The target is RPR2, from Hepatospora eriocheir.

Target sequence: MKKNNISVLEQINYLYKLAIKFPENKSFIKKIVNLTNHNQIKLGKLKRTICFKCNKVLILNKNLLMNYIKKESGFGLSRKCTECQSEKFYVFRNKK

Starting binder: SKAREYLEDLKIMAEEFRKDLDDEDRKILEKVMKEFLKAMREFIKEAEKKGKEDSEEVKKVLKKMMQAAIKAYYYFLQANLLKNLQ

Predicted starting complex, target first:
């Protein structure tokens, strides 16, 4: 697993670029998911830029809305895919 | 004041956003966020001089400034991910 991580990461990155270039081909995101599962790789921040329901890269002003959200316990960001309407919230805490 | 809360939120977001980037893009994002913070602080000061810092008009502008900062972060995050592939 560790010996192949560099090659797998390179494959994931290339598939991500293909998913941007050919957004109607859902196989690229699906293959990223398969590669991460088989190799137990964490995508980290890359996950924030992908809608896994639509298998598409999220691009501002095309299929992504992001909003500042003020809440009683703090504030955060709303990330919404406009194609499937799925929404995720990322809440920030005050540091002090 | 509630207007100053937006400024504090932007400061917190800027610190969290820079953690997501490598050193080169982090420096650029830090400059961009510093300009957003400066613009917001100056806008709030002018609104306070007019006694309008709690108005709906000021709140709408502060929300737009927050939205712009979030968009800048997202563009940098996505660009950073693409650069690290090459």
């Amino acid at each position: 697993m560790k010996k192949n991580n560099i090659s797998v990461l390179e494959q994931i990155n290339y598939l991500y670029k293909l998913a941007i270039k050919f957004p109607e081909n859902k196989s690229f995101i699906k293959k990223i998911v398969n590669l991460t599962n088989h190799n137990q790789i964490k995508l980290g921040k890359l996950k924030r830029t992908i809608c896994f329901k639509c298998n598409k890269v999220l691009i501002l002003n095309k299929n992504l809305l992001m909003n500042y959200i003020k809440k009683e316990s703090g504030f955060g960001l709303s990330r919404k895919c406009t194609e499937c309407q799925s929404e995720k919230f990322y809440v920030f805490r005050n540091k002090k | 004041s509630k207007a100053r809360e937006y400024l504090e939120d932007l400061k917190i977001m800027a610190e969290e956003f820079r953690k997501d980037l490598d050193d080169e893009d982090r420096k650029i994002l830090e400059k961009v966020m510093k300009e957003f913070l400066k613009a917001m602080r100056e806008f709030i000061k002018e609104a306070e001089k007019k006694g309008k810092e709690d108005s709906e008009e000021v709140k709408k502008v502060l929300k737009k400034m927050m939205q712009a900062a979030i968009k800048a972060y997202y563009y940098f995050l996505q660009a950073n991910l693409l650069k690290n592939l090459q």

Every structure and binding effect described here is a computer prediction, not a measurement.

## Positions 67, 74 and 75

Is the Q67L+Y74E+Y75L variant worse at binding than the starting design, our first baseline? Yes, it is predicted to be worse. On the binder's third helix, Y74 lies against target T49, L58, L60, L64 and M66 and hydrogen-bonds to the L58 backbone. Glutamate gains a salt bridge to target R79 but loses T49 and L58, probably a poor trade on a largely nonpolar patch. Binder L67 also cannot make glutamine's hydrogen bonds, and L75 leaves target L60.

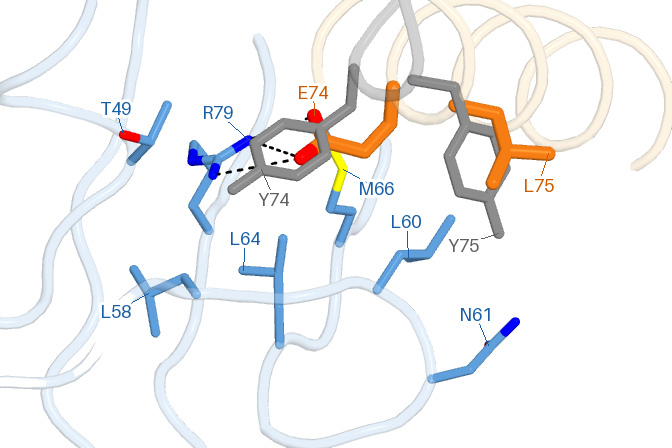
Y74E and Y75L near target L58, L60, M66 and R79, with old side chains gray, new ones orange and target residues blue. These views use one predicted model apiece and draw its polar contacts as dashes; the description keeps to bonds found in a majority of the models.

## Histidines and an alanine

Suppose we claim that E5H+D9H+Q78H+L82A impairs recognition of the target. True? True, according to the prediction. E5 and D9, on the binder's first helix, both form salt bridges with target K70, and the mostly neutral histidines keep neither. Binder H78 gives up glutamine's hydrogen bonds to target Y16 and the L58 backbone, while A82 is too short to cover Y16 and K17 as leucine does. Any of these losses could contribute.

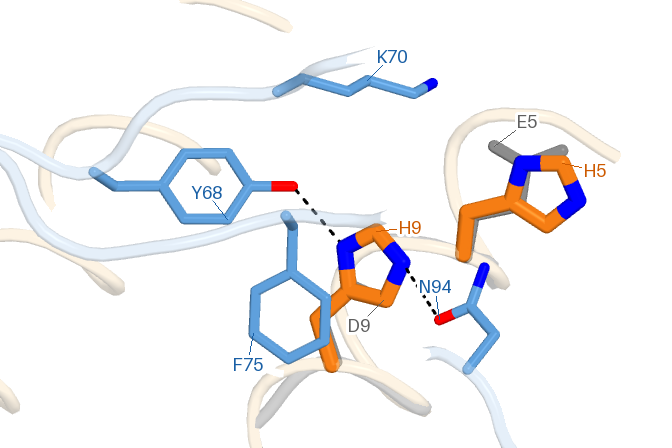
D9H and E5H beside target Y68, K70, F75 and N94.

## Positions 5, 9, 77 and 78

Is there any binding benefit from E5D+D9T+L77H+Q78N? None: it is a large predicted liability. No reliable bound arrangement emerges, so we can only reason from the old contacts. The swaps disturb both acids facing target K70, the leucine against target K45 and the glutamine that reaches target Y16, plausibly unsettling both binding helices at once.

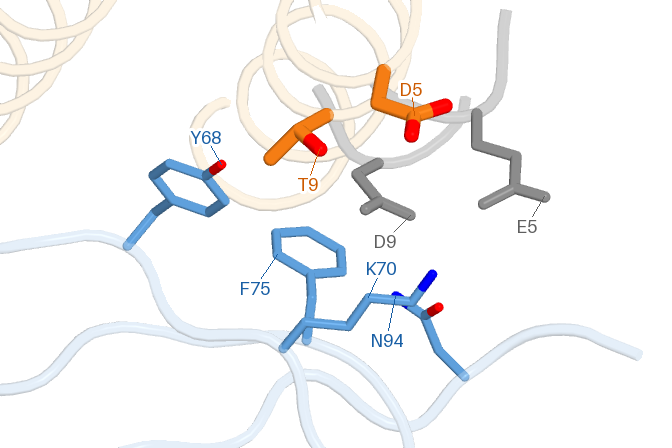
D9T and E5D with target Y68, K70, F75 and N94.

## Position 15

Does E15F strengthen the binder's hold? No, predicted binding stays roughly where it is. Neither glutamate nor phenylalanine at this first-helix position makes lasting contact with the target, so the ring apparently has nothing to bury itself against. The baseline stands.

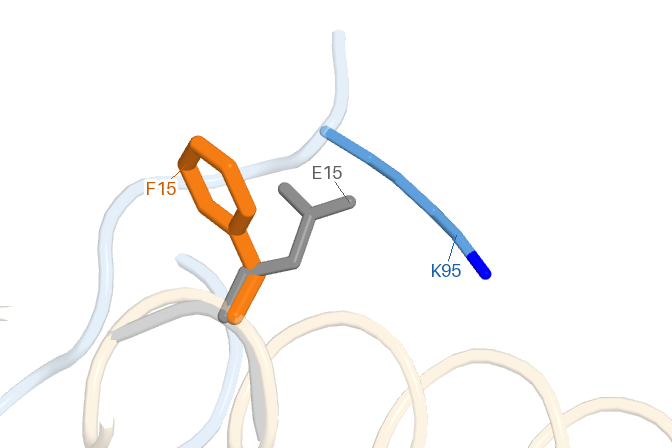
E15F and target K95.

## Positions 20, 82 and 85

A colleague thinks D20Y+L82W+L85E binds more poorly than the baseline. Do you agree? The prediction does. Binder D20 forms salt bridges with target K45 and R48; tyrosine lies against both and adds a backbone hydrogen bond to K45, but offers no negative charge. Binder W82 trades target Y16 for I20, and E85 still touches target N13. The lost charge pairing is a plausible cost, though it is not tested alone.

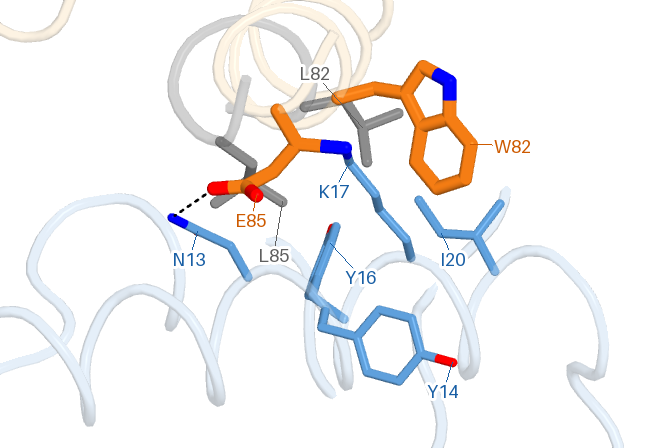
L82W and L85E near target N13, Y16, K17 and I20.

## Position 66

Does M66P make a worse binder than the baseline? Yes, its computed binding is weaker. Both methionine and proline rest against target Y68, so the contacts alone do not explain it. Proline lacks the backbone hydrogen that a helix relies on, and it may strain the binder's third helix.

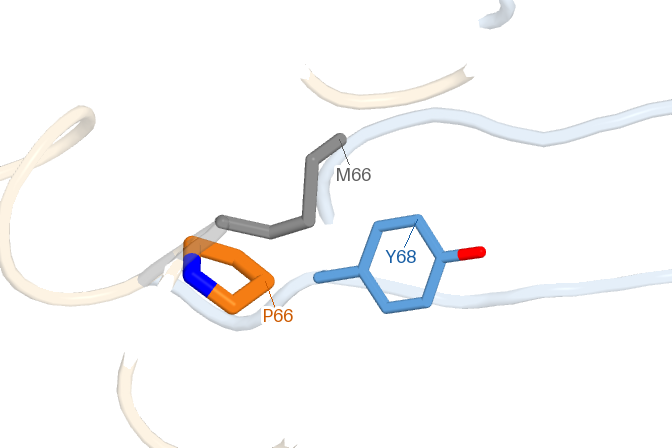
M66P next to target Y68.

## Position 67

True or false: Q67N impairs recognition? False; predicted recognition improves, and this variant becomes the baseline. The binder's glutamine hydrogen-bonds to target N67 and to the backbone of target M66 and Y68. Asparagine keeps the bonds to N67 and Y68 only, so added contacts are not the explanation. Perhaps the shorter amide meets this strand with less flexibility to give up.

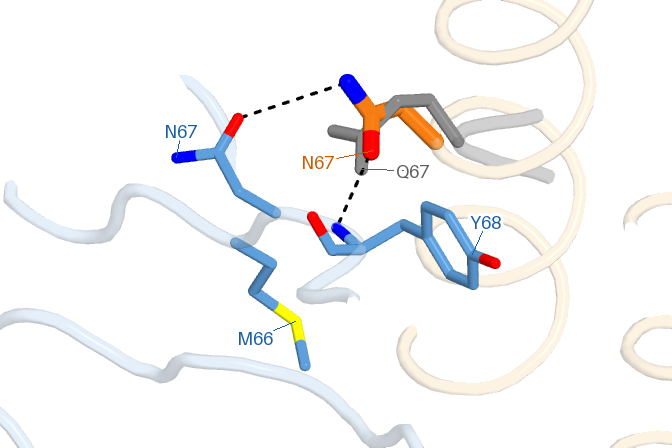
Q67N alongside target M66, N67 and Y68.

## Amides and arginines

Do we gain anything from E5Q+E16N+Q78R+L81R? No, the set is predicted to harm binding. Binder Q5 loses the salt bridge to target K70, R78 loses the hydrogen bonds to target Y16 and L58, and R81 abandons leucine's contacts with target K45 and L46. Added positive charge may be unwelcome on this lysine-rich surface. A new hydrogen bond from binder N16 to the target's R93 backbone evidently does not compensate.

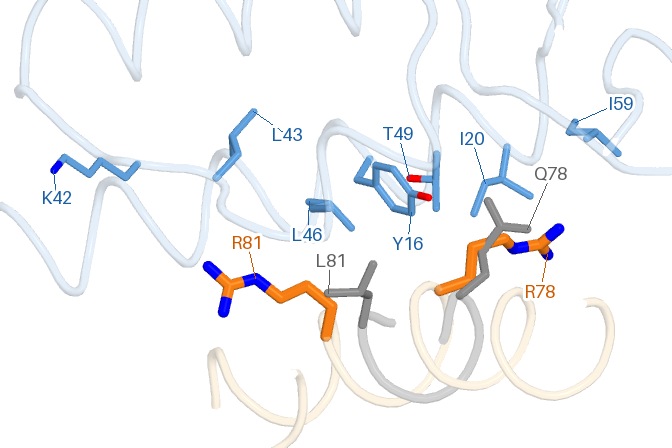
Q78R and L81R near target Y16, I20, L46 and T49.

## Positions 6, 71 and 77

Does Y6F+K71E+L77F tighten the binder's grip? Yes, predicted binding strengthens, and all three swaps join the baseline. The partners are unchanged: binder residue 6 touches target Y68, residue 71 touches L60, and residue 77 touches K45, R48 and T49. Phenylalanine at 77 may cover those side chains more fully, and glutamate at 71 may suit a positively charged target, but we cannot apportion the credit.

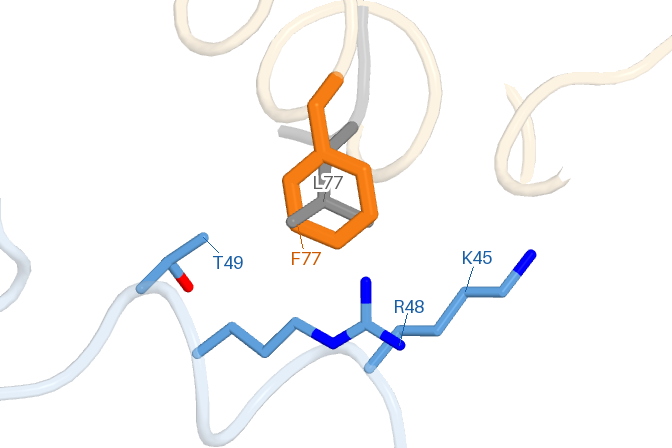
L77F against target K45, R48 and T49.

## Position 9

Is my colleague correct to expect poorer binding from D9F? Yes, the modelled binding is far poorer. The binder's aspartate hydrogen-bonds to target Y68 and pairs with K70. Phenylalanine lies against target Y68, F75 and L77 but makes neither polar interaction, and farther away binder N67 loses its hydrogen bonds. This single swap suggests that the site needs a small acid, despite its aromatic surroundings.

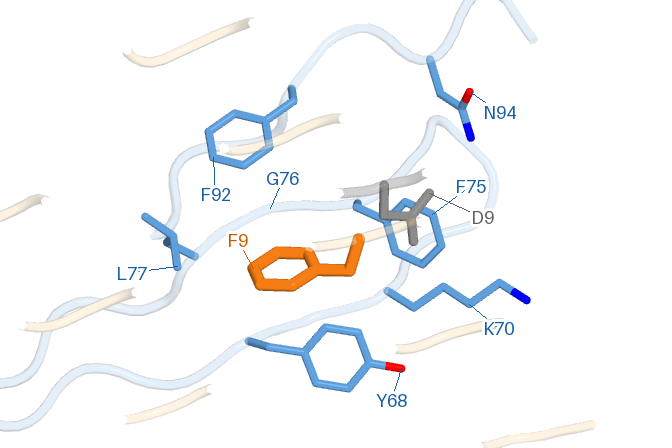
D9F among target Y68, K70, F75 and L77.

## Positions 16, 75 and 85

Is E16K+Y75I+L85M a weaker binder than the baseline? No, the two are predicted to be comparable. Binder residue 16 touches target F92 with either charge, probably through the nonpolar part of its side chain. Binder I75 sits more firmly on target L60, and M85 adds target L46 to its neighbors. These gains bring no net advantage, and the swaps are set aside.

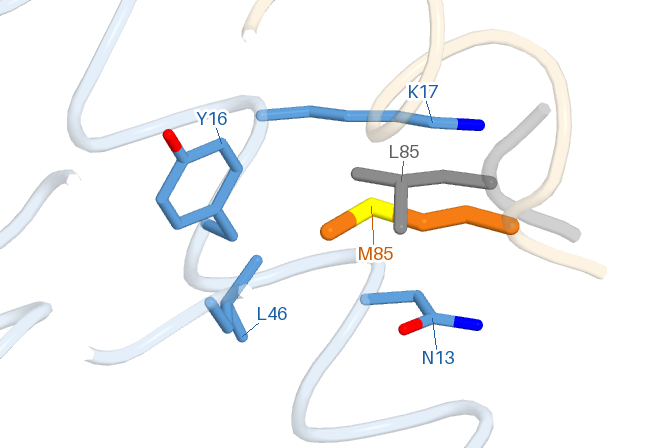
L85M with target N13, Y16, K17 and L46.

## Positions 9, 66, 74 and 81

Consider the statement that D9S+M66Q+Y74V+L81S impairs recognition. Does it hold? It does: the predicted impairment is severe. No trustworthy complex is available to inspect. The binder gives up the charge facing target K70, the ring spanning the patch around target L60, and nonpolar side chains against target Y68 and L46, so several supports probably fail together.

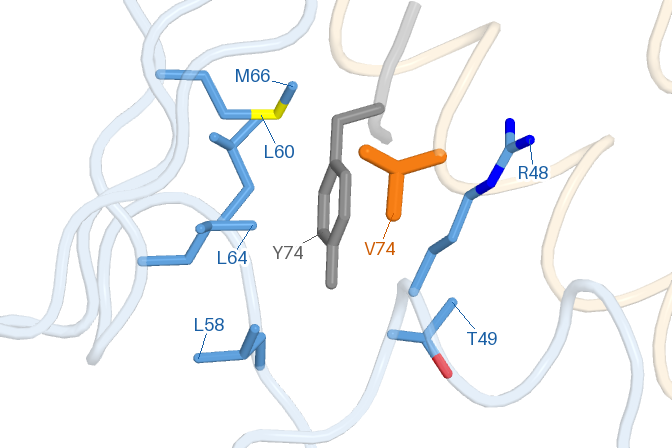
Y74V with target T49, L58, L60, L64 and M66.

## Positions 9, 74, 81 and 85

Is there anything to gain from D9G+Y74W+L81Y+L85R? No, predicted binding falls steeply. Glycine strips binder position 9 of its polar interactions with target Y68 and K70. W74 covers much of tyrosine's patch but loses target L58, including the backbone hydrogen bond. Binder Y81 loses target K45, and R85 keeps only target N13. With so much changing, we cannot judge tryptophan on its own.

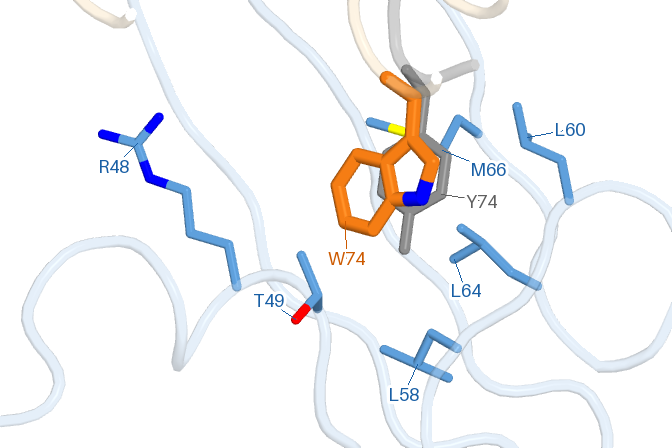
Y74W beside target R48, T49, L58, L60 and M66.

## Positions 67, 74 and 81

Does N67W+Y74V+L81I firm up the binder's hold? No, binding is predicted to be much weaker, and the complex cannot be modelled with confidence. Tryptophan removes the amide that bonds to target N67 and Y68, while valine lacks tyrosine's reach and hydroxyl. Valine and isoleucine also branch close to the backbone, which may suit the binder's helix less well.

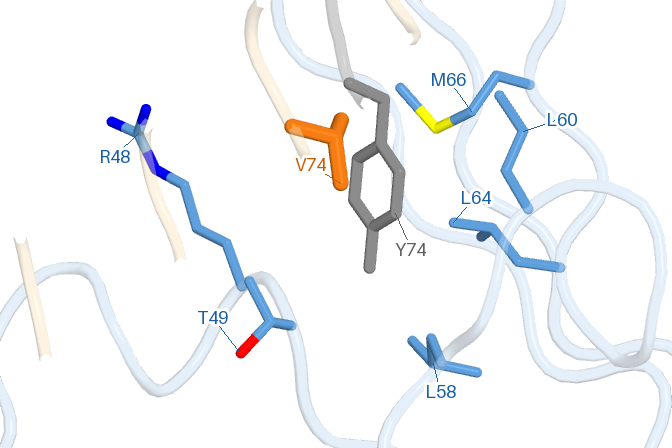
Y74V near target T49, L58, L60 and M66.

## Position 85

Would a colleague be justified in saying that L85M alone binds more poorly? No, predicted binding is comparable. In the binder's terminal loop, methionine keeps leucine's contacts with target N13, Y16 and K17, reaches L46 and adds a backbone hydrogen bond to K17. Meanwhile binder Q78 and L82 lose touch with target I20, which may cancel the gain. The baseline keeps leucine.

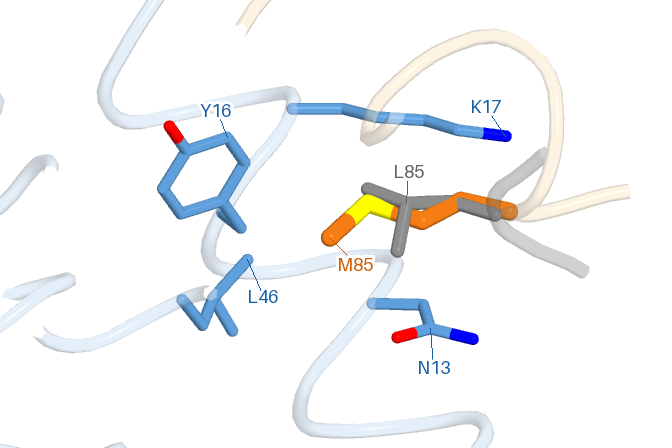
L85M beside target N13, Y16, K17 and L46.

## Positions 6, 59, 63 and 76

Is F6Y+K59L+K63S+F76I worse at binding than the baseline? No, it is predicted to be better, and all four swaps are kept. The contacts reveal little: the binder's restored Y6 rests on target Y68 as phenylalanine does, S63 just grazes Y68, and positions 59 and 76 stay clear of the target. Removing two lysines might ease repulsion from the basic target, or the swaps might settle the binder's own fold.

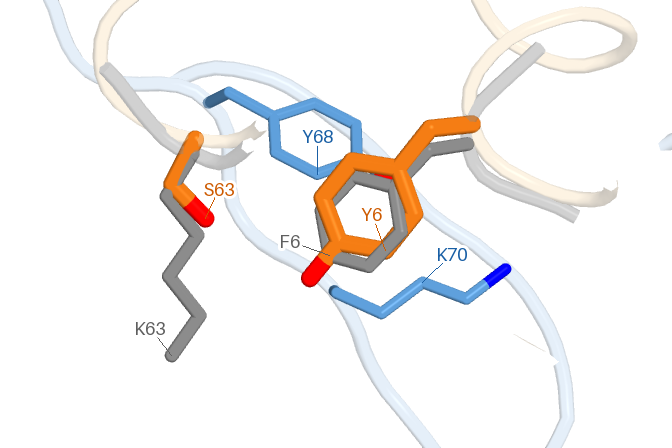
F6Y and K63S near target Y68 and K70.

## Positions 12, 71 and 74

I12Y+E71Y+Y74K impairs recognition: true or false? True, and by a wide predicted margin. Binder Y12 adds contact with target F92, and Y71 gains a hydrogen bond to the target's M66 backbone. But K74 keeps only target L60 and M66, and binder Q78 loses its bond to target Y16. Putting a charge in place of the well-packed tyrosine probably outweighs the gains.

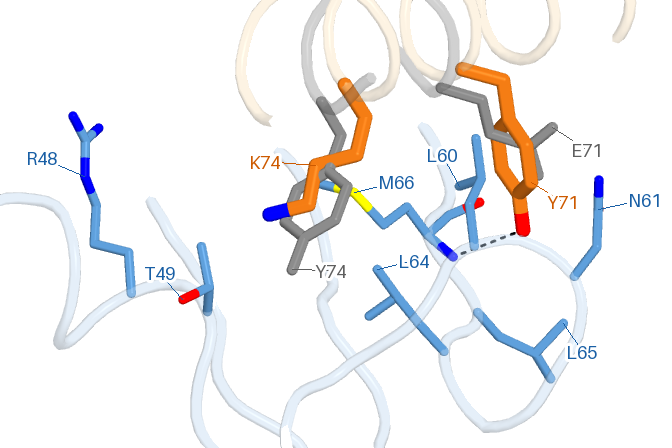
Y74K and E71Y near target T49, L60, L64 and M66.

## What does this target want?

The best design carries K59L+K63S+Q67N+K71E+F76I+L77F, with position 6 back at tyrosine. Its interface is modelled with confidence, and it is predicted to bind far better than the starting design.

Final binder: SKAREYLEDLKIMAEEFRKDLDDEDRKILEKVMKEFLKAMREFIKEAEKKGKEDSEEVLKVLSKMMNAAIEAYYYIFQANLLKNLQ

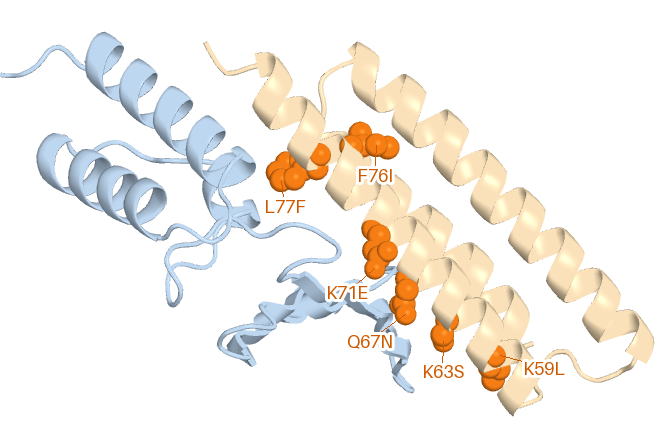
The final complex, with the target pale blue, the binder pale orange and side chains that differ from the start as orange spheres.

On the binder's first helix, the predictions favor acids facing basic residues: E5 and D9 at target K70, and D20 at target R48. The evidence is clearest for D9, which also hydrogen-bonds to target Y68. Binder Y6, I12, M13 and F17 supply packing across target Y68, F75, L77 and F92.

On the third helix, they favor tyrosine at 74, covering the patch around target L60 while bonding to the L58 backbone. Every variant replacing it fares worse, though each carries other swaps too. The same holds for binder Q78, which bonds to target Y16 and L58, and binder L81, which rests on target K45 and L46. The small amide of asparagine is preferred at 67, and phenylalanine at 77 belongs to an improving set, as do the swaps removing binder lysines 59, 63 and 71. Leucine and methionine serve equally at 85.

The predictions argue against proline at 66, against charged replacements at 74, 78 or 81, and against trading established salt bridges and hydrogen bonds for extra bulk.